Biochemist: What surface does this minibinder cover on its target, an EF-hand domain-containing protein from Macrostomum lignano?

Structural biologist: A mostly helical patch where phenylalanines and a leucine lie among several arginines, with aspartates in a neighbouring loop. All structures and outcomes here are computed, and none is an experimental measurement.

Biochemist: The target sequence is: MGKSSSKLSSKESRFLMEVYSLTDEQLDEVYRDFRARAGKKNYLDFEDFRALYSGSRFEHDVSDQLAVFRALADSERLTLAGYVRLCQLSQSAGSGPDPERLRVLFSVMDEDQSGTISEDEFCRFLANFVDDETTMQNFFARADEDKSKLIYFHEFAKFCRKHRRAFRLMCAYVFPQVR

The binder starts as: MKVKLKNFKDVKNAYKEAKKALKKLRKKPSKKEKKEVLKALDHMIRLLSVKLIEGKKEVDELYFKVMKLAIKVEAV

The two are predicted to dock like this:
Amino acid sequence: MGKSSSKLSSKESRFLMEVYSLTDEQLDEVYRDFRARAGKKNYLDFEDFRALYSGSRFEHDVSDQLAVFRALADSERLTLAGYVRLCQLSQSAGSGPDPERLRVLFSVMDEDQSGTISEDEFCRFLANFVDDETTMQNFFARADEDKSKLIYFHEFAKFCRKHRRAFRLMCAYVFPQVR
Amino acid sequence: MKVKLKNFKDVKNAYKEAKKALKKLRKKPSKKEKKEVLKALDHMIRLLSVKLIEGKKEVDELYFKVMKLAIKVEAV
């Protein structure tokens, strides 16, 4: 990304519009919002990113916000491309759990980046928006189909596809309101 | 449970009934009753999602309460 203080390059504009199916007006709105938040920088740092959760109905664990940030940022800098991507992820999931949202959710839950989600990680994450242990334990048991006490990505994806309501609530918690 | 949901008060009342239904389902699980309760909760979510545009705190609060209740029922 360039450090231009004024305008997007034509090449970058075309790329973002094609990849994310944006009109000129939509991209311009996102760009103006990005510039307002970034100030003189061409990126958002983590502090700028956390401000996106201002007014959220959820009280977030800072570690969850950091995990989302790192999934989208490049070298601790959320560029315009990353911000456009975030805006897309923050919209309602359409026909079902897409791979990108699933990967971000999985990454947030897999705190130690071991490649699996432990029972403790799963329940800690759900506790942010589920208020009873029975629900959390039942969902873990359903997700952990091979009873290994670890949820692999394919098991997580299958769980989310089967439990769309849980998937939607997870997304509502994880992704900020950028509209 | 079949609920006519014409306004916000109807949705609030339906939410209270769904909470009672969850307690009953936890004591005596029933796939038929679970499906009916989830259908009602999904209906409430659809109606409330339309009203979220109004930006009212009461609507937003009930919307998330209904979403949370739905996953509890689904987990039975």

Each variant is compared with the parent sequence, the best design so far. How does L38→Q + E61→W fare? Binder L38 rests against target R165, while E61 grazes target R57.

Structural biologist: It scores far below the parent sequence. Both new residues keep those contacts, though binder D60 stops packing against R57. That small shift hardly explains the drop.

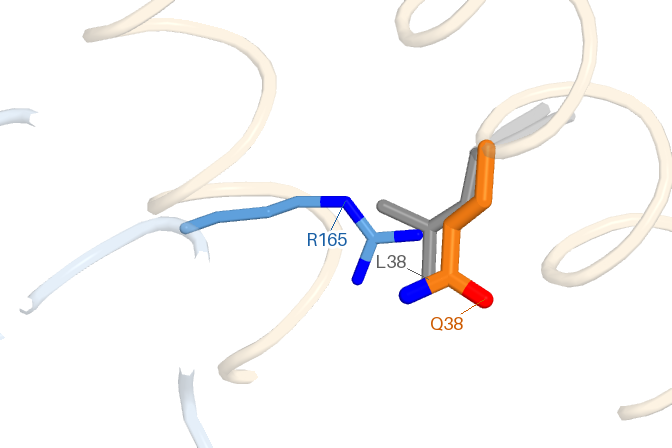
L38→Q beside target R165, with the old side chain gray, the new one orange and target residues blue. In every panel, a dashed line is a polar contact in that particular model; a bond that most other predictions lack is treated as absent in the text.

Biochemist: And F64→Q + K72→V? F64 lies against target R57, F58 and L169, and K72 pairs with target D131.

Structural biologist: That ranks much lower. Q64 only brushes L169, and V72 trades the salt bridge for contact with target V130. Losing both aromatic packing and a charge pair is the likely cost.

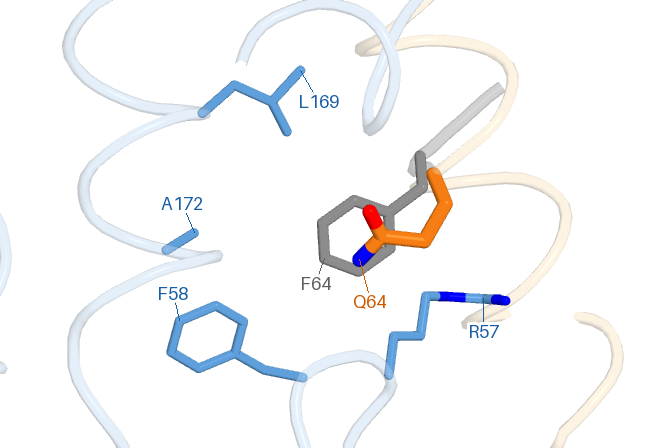
F64→Q with target R57, F58, L169 and A172.

Biochemist: Take D42→Y + E61→W + A70→M + E74→Y. D42 and E74 form salt bridges with target R165, and E74 also hydrogen-bonds to target R142 and H163. E61 and A70 make only glancing contact.

Structural biologist: It comes out far behind in the prediction, with no reliable placement on the target. Removing both acidic partners of R165 may be responsible.

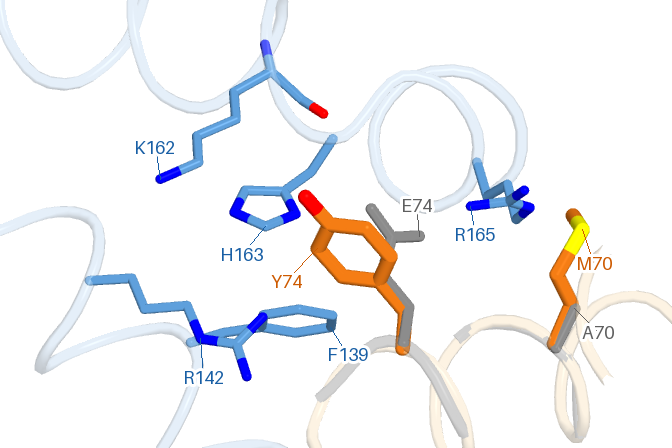
E74→Y and A70→M overlaid on the parent pose, near target R142, H163 and R165.

Biochemist: What about K34→D + F64→Y + A70→P? K34 sits near the like charge of target R142, F64 fills the patch by target F58, and A70 skims target R165.

Structural biologist: It is predicted to be strongly deleterious, and the binding mode is uncertain. Proline could disrupt the binder's third helix, masking any benefit from the charge reversal.

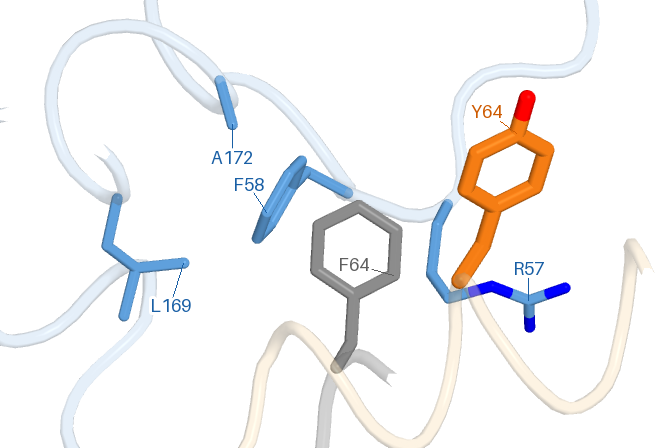
F64→Y overlaid on the parent pose, near target R57, F58 and L169.

Biochemist: Consider R26→M + L38→Y + F64→Q + E74→K. R26 pairs with target D132, L38 and E74 meet target R165, and F64 contacts target F58.

Structural biologist: The variant scores far below, without a dependable pose. Two salt-bridging residues and an aromatic ring go, and lysine beside R165 probably adds repulsion.

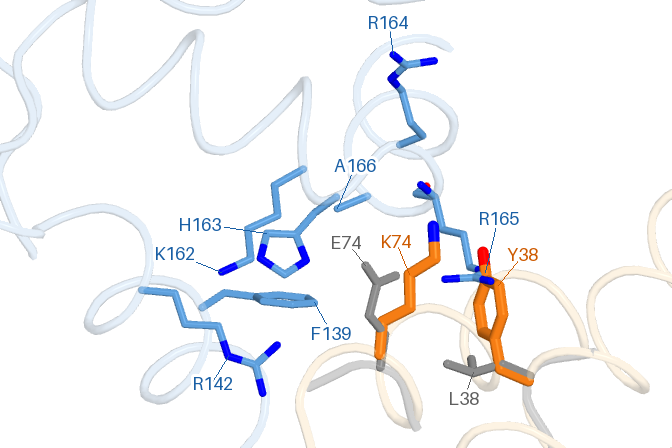
E74→K and L38→Y overlaid on the parent pose, near target R142, H163 and R165.

Biochemist: How about L47→F + F64→W + K65→E + I71→A? L47 and K65 make no lasting target contact. F64 touches target R57, F58 and L169; I71 touches target F139, R165, A166 and L169.

Structural biologist: This ranks higher and becomes the parent sequence. W64 keeps the old contacts and adds target F129 and A172, while A71 retains only F139. Binder D42 gains a salt bridge to target R168, and binder K68 reaches target D131 and L169, although E74 loses its hydrogen bond to H163. The larger ring plausibly fills the hydrophobic patch better, with alanine perhaps letting the helix settle, but the four effects cannot be separated.

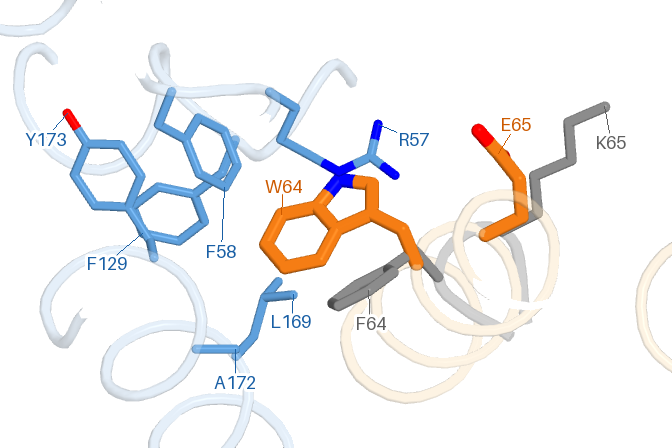
F64→W and K65→E with target R57, F58, F129, L169 and A172.

Biochemist: What of V59→A + Y63→K, where neither residue steadily touches the target?

Structural biologist: It comes out ahead in the prediction and is carried forward. The new residues also stay off the target. Binder E61 gains a salt bridge with target R57, while K68 loses its own with target D131. Any benefit seems indirect.

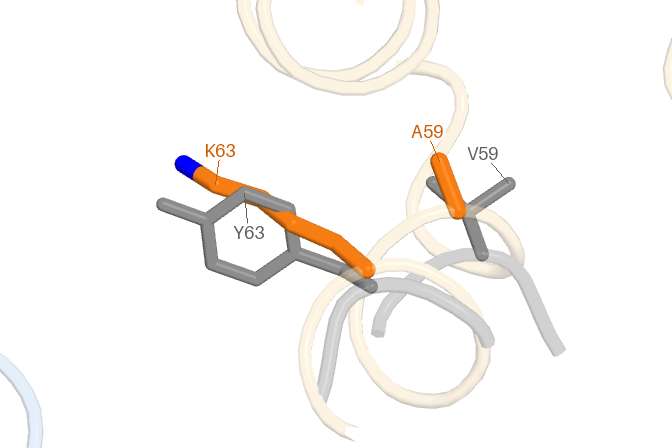
Y63→K and V59→A, with no target residue close enough to draw.

Biochemist: And A70→S + E74→W? Both residues contact target R165, and E74 now also hydrogen-bonds to the backbone of target R164, R165 and A166.

Structural biologist: The pair ranks far lower. S70 hydrogen-bonds to R165, and W74 lies against target F139, R142 and H163. That packing apparently cannot replace a carboxylate that satisfies both the arginine and the backbone.

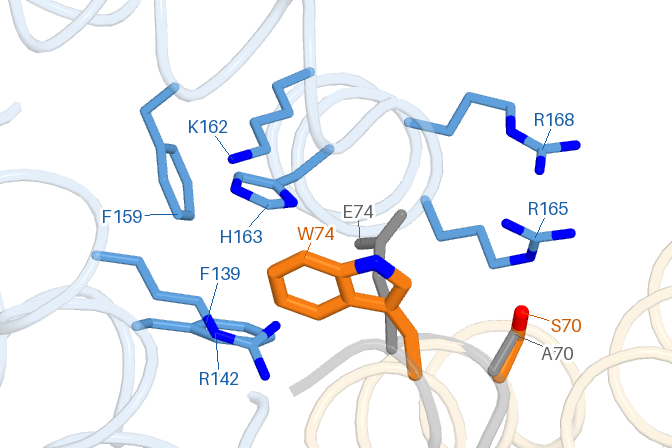
E74→W and A70→S with target F139, R142, H163 and R165.

Biochemist: Take R26→M + D42→S + A70→K. R26 engages target D132 and T135, D42 bridges target R165 and R168, and A70 rests against R165.

Structural biologist: The prediction is strongly deleterious, with no trustworthy arrangement of the complex. Losing salt bridges while bringing lysine toward R165 is a likely cause.

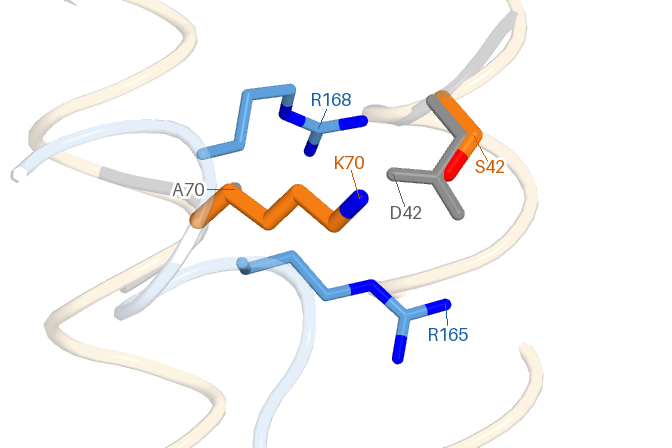
D42→S and A70→K overlaid on the parent pose, near target R165 and R168.

Biochemist: What about K34→Q + L38→R + I45→A + A75→T? K34 is near target R142, L38 touches target R165, and I45 grazes target R168. A75 nestles against target T135 and F139, its backbone bonding to target N138 and R142.

Structural biologist: It scores well below the parent sequence, a large drop. Q34 and A45 make no lasting contact, R38 puts positive charge beside R165, and T75 packs against N138 but loses the backbone bond to it. Repulsion and crowding may both contribute.

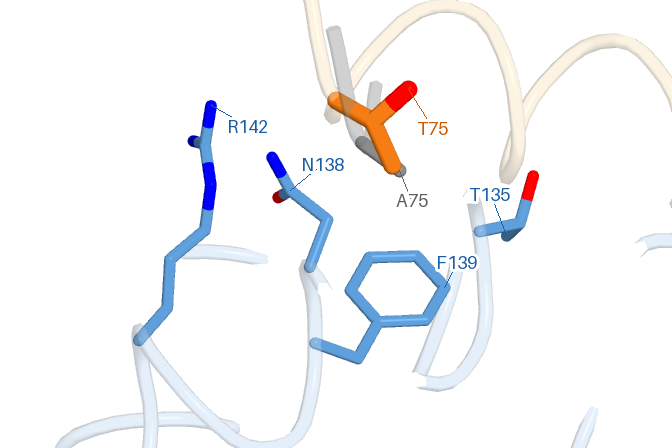
A75→T with target T135, N138, F139 and R142.

Biochemist: And D42→A + E61→Q + E74→Q? These acids pair with target R165 and R168, R57, and R165, respectively.

Structural biologist: That falls far behind in the prediction and yields no convincing pose. Glutamine keeps glutamate's size, so the result suggests that charge matters.

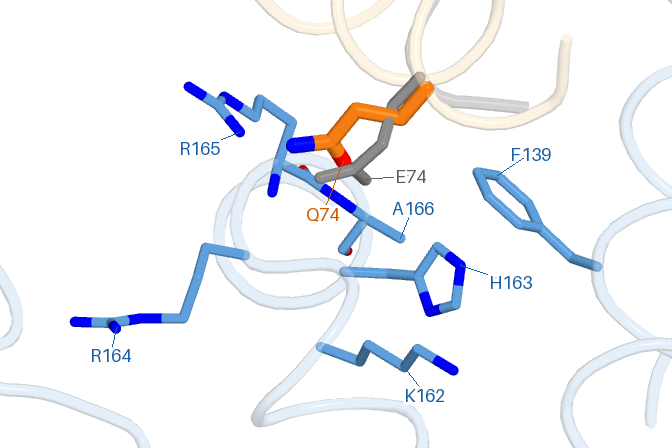
E74→Q overlaid on the parent pose, near target H163, R164, R165 and A166.

Biochemist: Consider E54→D + W64→D + A75→K + V76→I. E54 is off the interface, W64 covers the patch around target F58, and the backbones of A75 and V76 bond to target R142.

Structural biologist: It ranks much lower, with its placement unresolved. Aspartate presumably suits that hydrophobic patch poorly, and lysine would bring bulk and positive charge near R142.

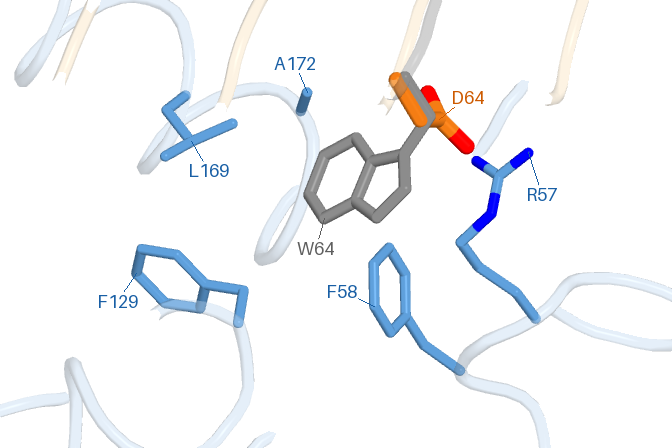
W64→D overlaid on the parent pose, near target F58, F129 and L169.

Biochemist: What about D42→L + E74→D, at the two acids flanking target R165?

Structural biologist: This scores far below, and no pose is reliable. Aspartate keeps the charge at 74 but may be too short, although losing D42 could suffice to explain the result.

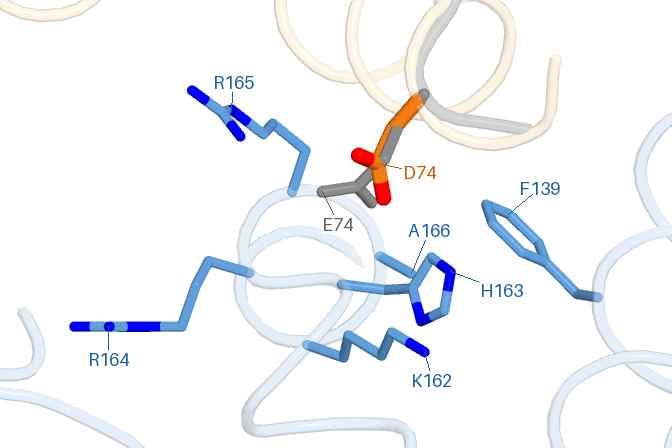
E74→D overlaid on the parent pose, near target R164, R165 and A166.

Biochemist: How does R26→V + D60→E + A71→L + K72→G fare? R26, D60 and K72 pair with target D132, R57 and D131, respectively, and A71 touches target F139.

Structural biologist: It is predicted to be deleterious, though less severely. L71 adds target A166 and L169, but V26 and G72 lose contact, E60 only skims the target, and binder D42 releases target R168. The extra packing seems not to repay the lost salt bridges.

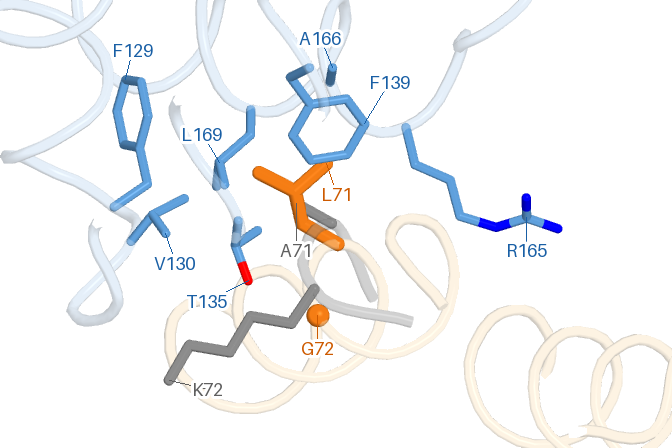
A71→L and K72→G with target F139, A166 and L169.

Biochemist: Take K34→R + L38→D + D42→H + E74→M. K34 neighbours target R142, and the others all contact target R165.

Structural biologist: The variant ranks far lower and has no well-defined binding mode. An acid at 38 apparently cannot stand in for those at 42 and 74.

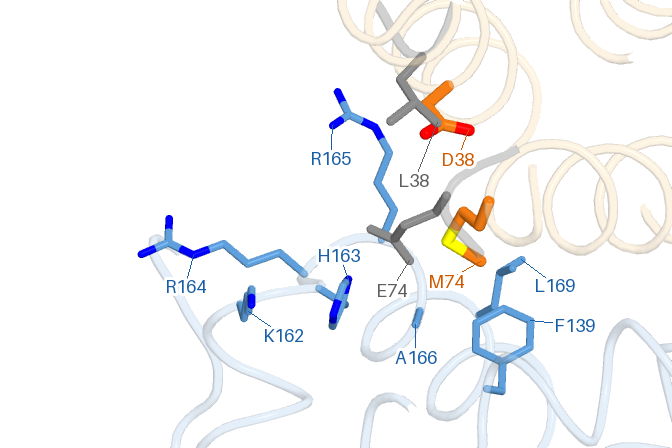
E74→M and L38→D near target H163, R164 and R165.

Biochemist: And H43→E + R46→A + I53→K, all without steady target contacts?

Structural biologist: It scores above the parent sequence and replaces it. The new residues make no lasting contacts either, so the interface offers no explanation. Less positive charge near binder D42 might suit the target's arginines.

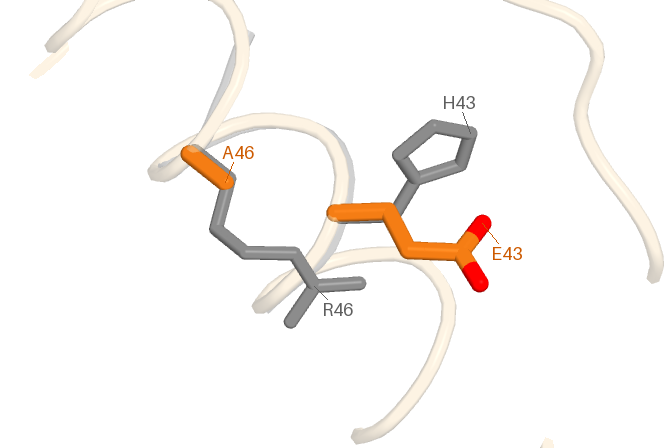
H43→E and R46→A, with no target residue close enough to draw.

Biochemist: What about L38→Y + D42→R + E61→D + A70→I? L38, D42 and A70 surround target R165, and E61 pairs with target R57.

Structural biologist: It comes out far behind in the prediction, lacking a credible pose. Arginine at 42 would probably repel R165 and R168, and the bulkier neighbours could crowd the site.

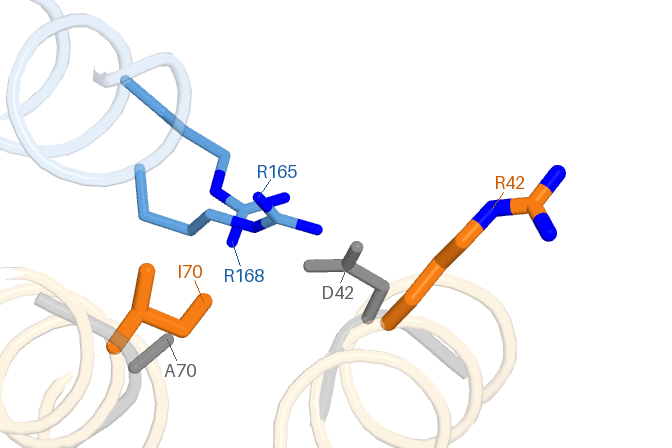
D42→R and A70→I overlaid on the parent pose, near target R165 and R168.

Biochemist: Which design is best overall?

Structural biologist: The one carrying H43→E + R46→A + L47→F + I53→K + V59→A + Y63→K + F64→W + K65→E + I71→A. It ranks far higher than the start, with a confidently predicted interface. Its sequence is: MKVKLKNFKDVKNAYKEAKKALKKLRKKPSKKEKKEVLKALDEMIAFLSVKLKEGKKEADELKWEVMKLAAKVEAV

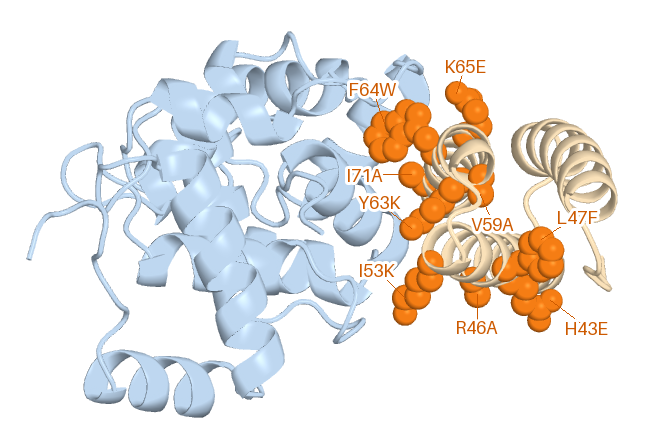
The final complex, with the target pale blue, the binder pale orange and substituted side chains as orange spheres.

Biochemist: So what does this target want from a binder?

Structural biologist: The predictions favor a hydrophobic core ringed by complementary charges. Binder W64 covers target F58, F129, L169 and A172, M67 lies against L169, and small alanines at 71 and 75 fit against F139. Binder D42 and E74 hold target R165, with D42 also reaching R168 and E74 bonding to the backbone. At the edges, binder D60 and E61 meet target R57, while R26 and K72 meet target D132 and D131.

The predictions disfavor replacing D42 or E74, putting a nonaromatic polar residue at 64, and adding positive charge or bulk around target R165 and R142. Positions outside the interface are worth varying too. Since every variant combines substitutions, each preference for a single position remains an inference.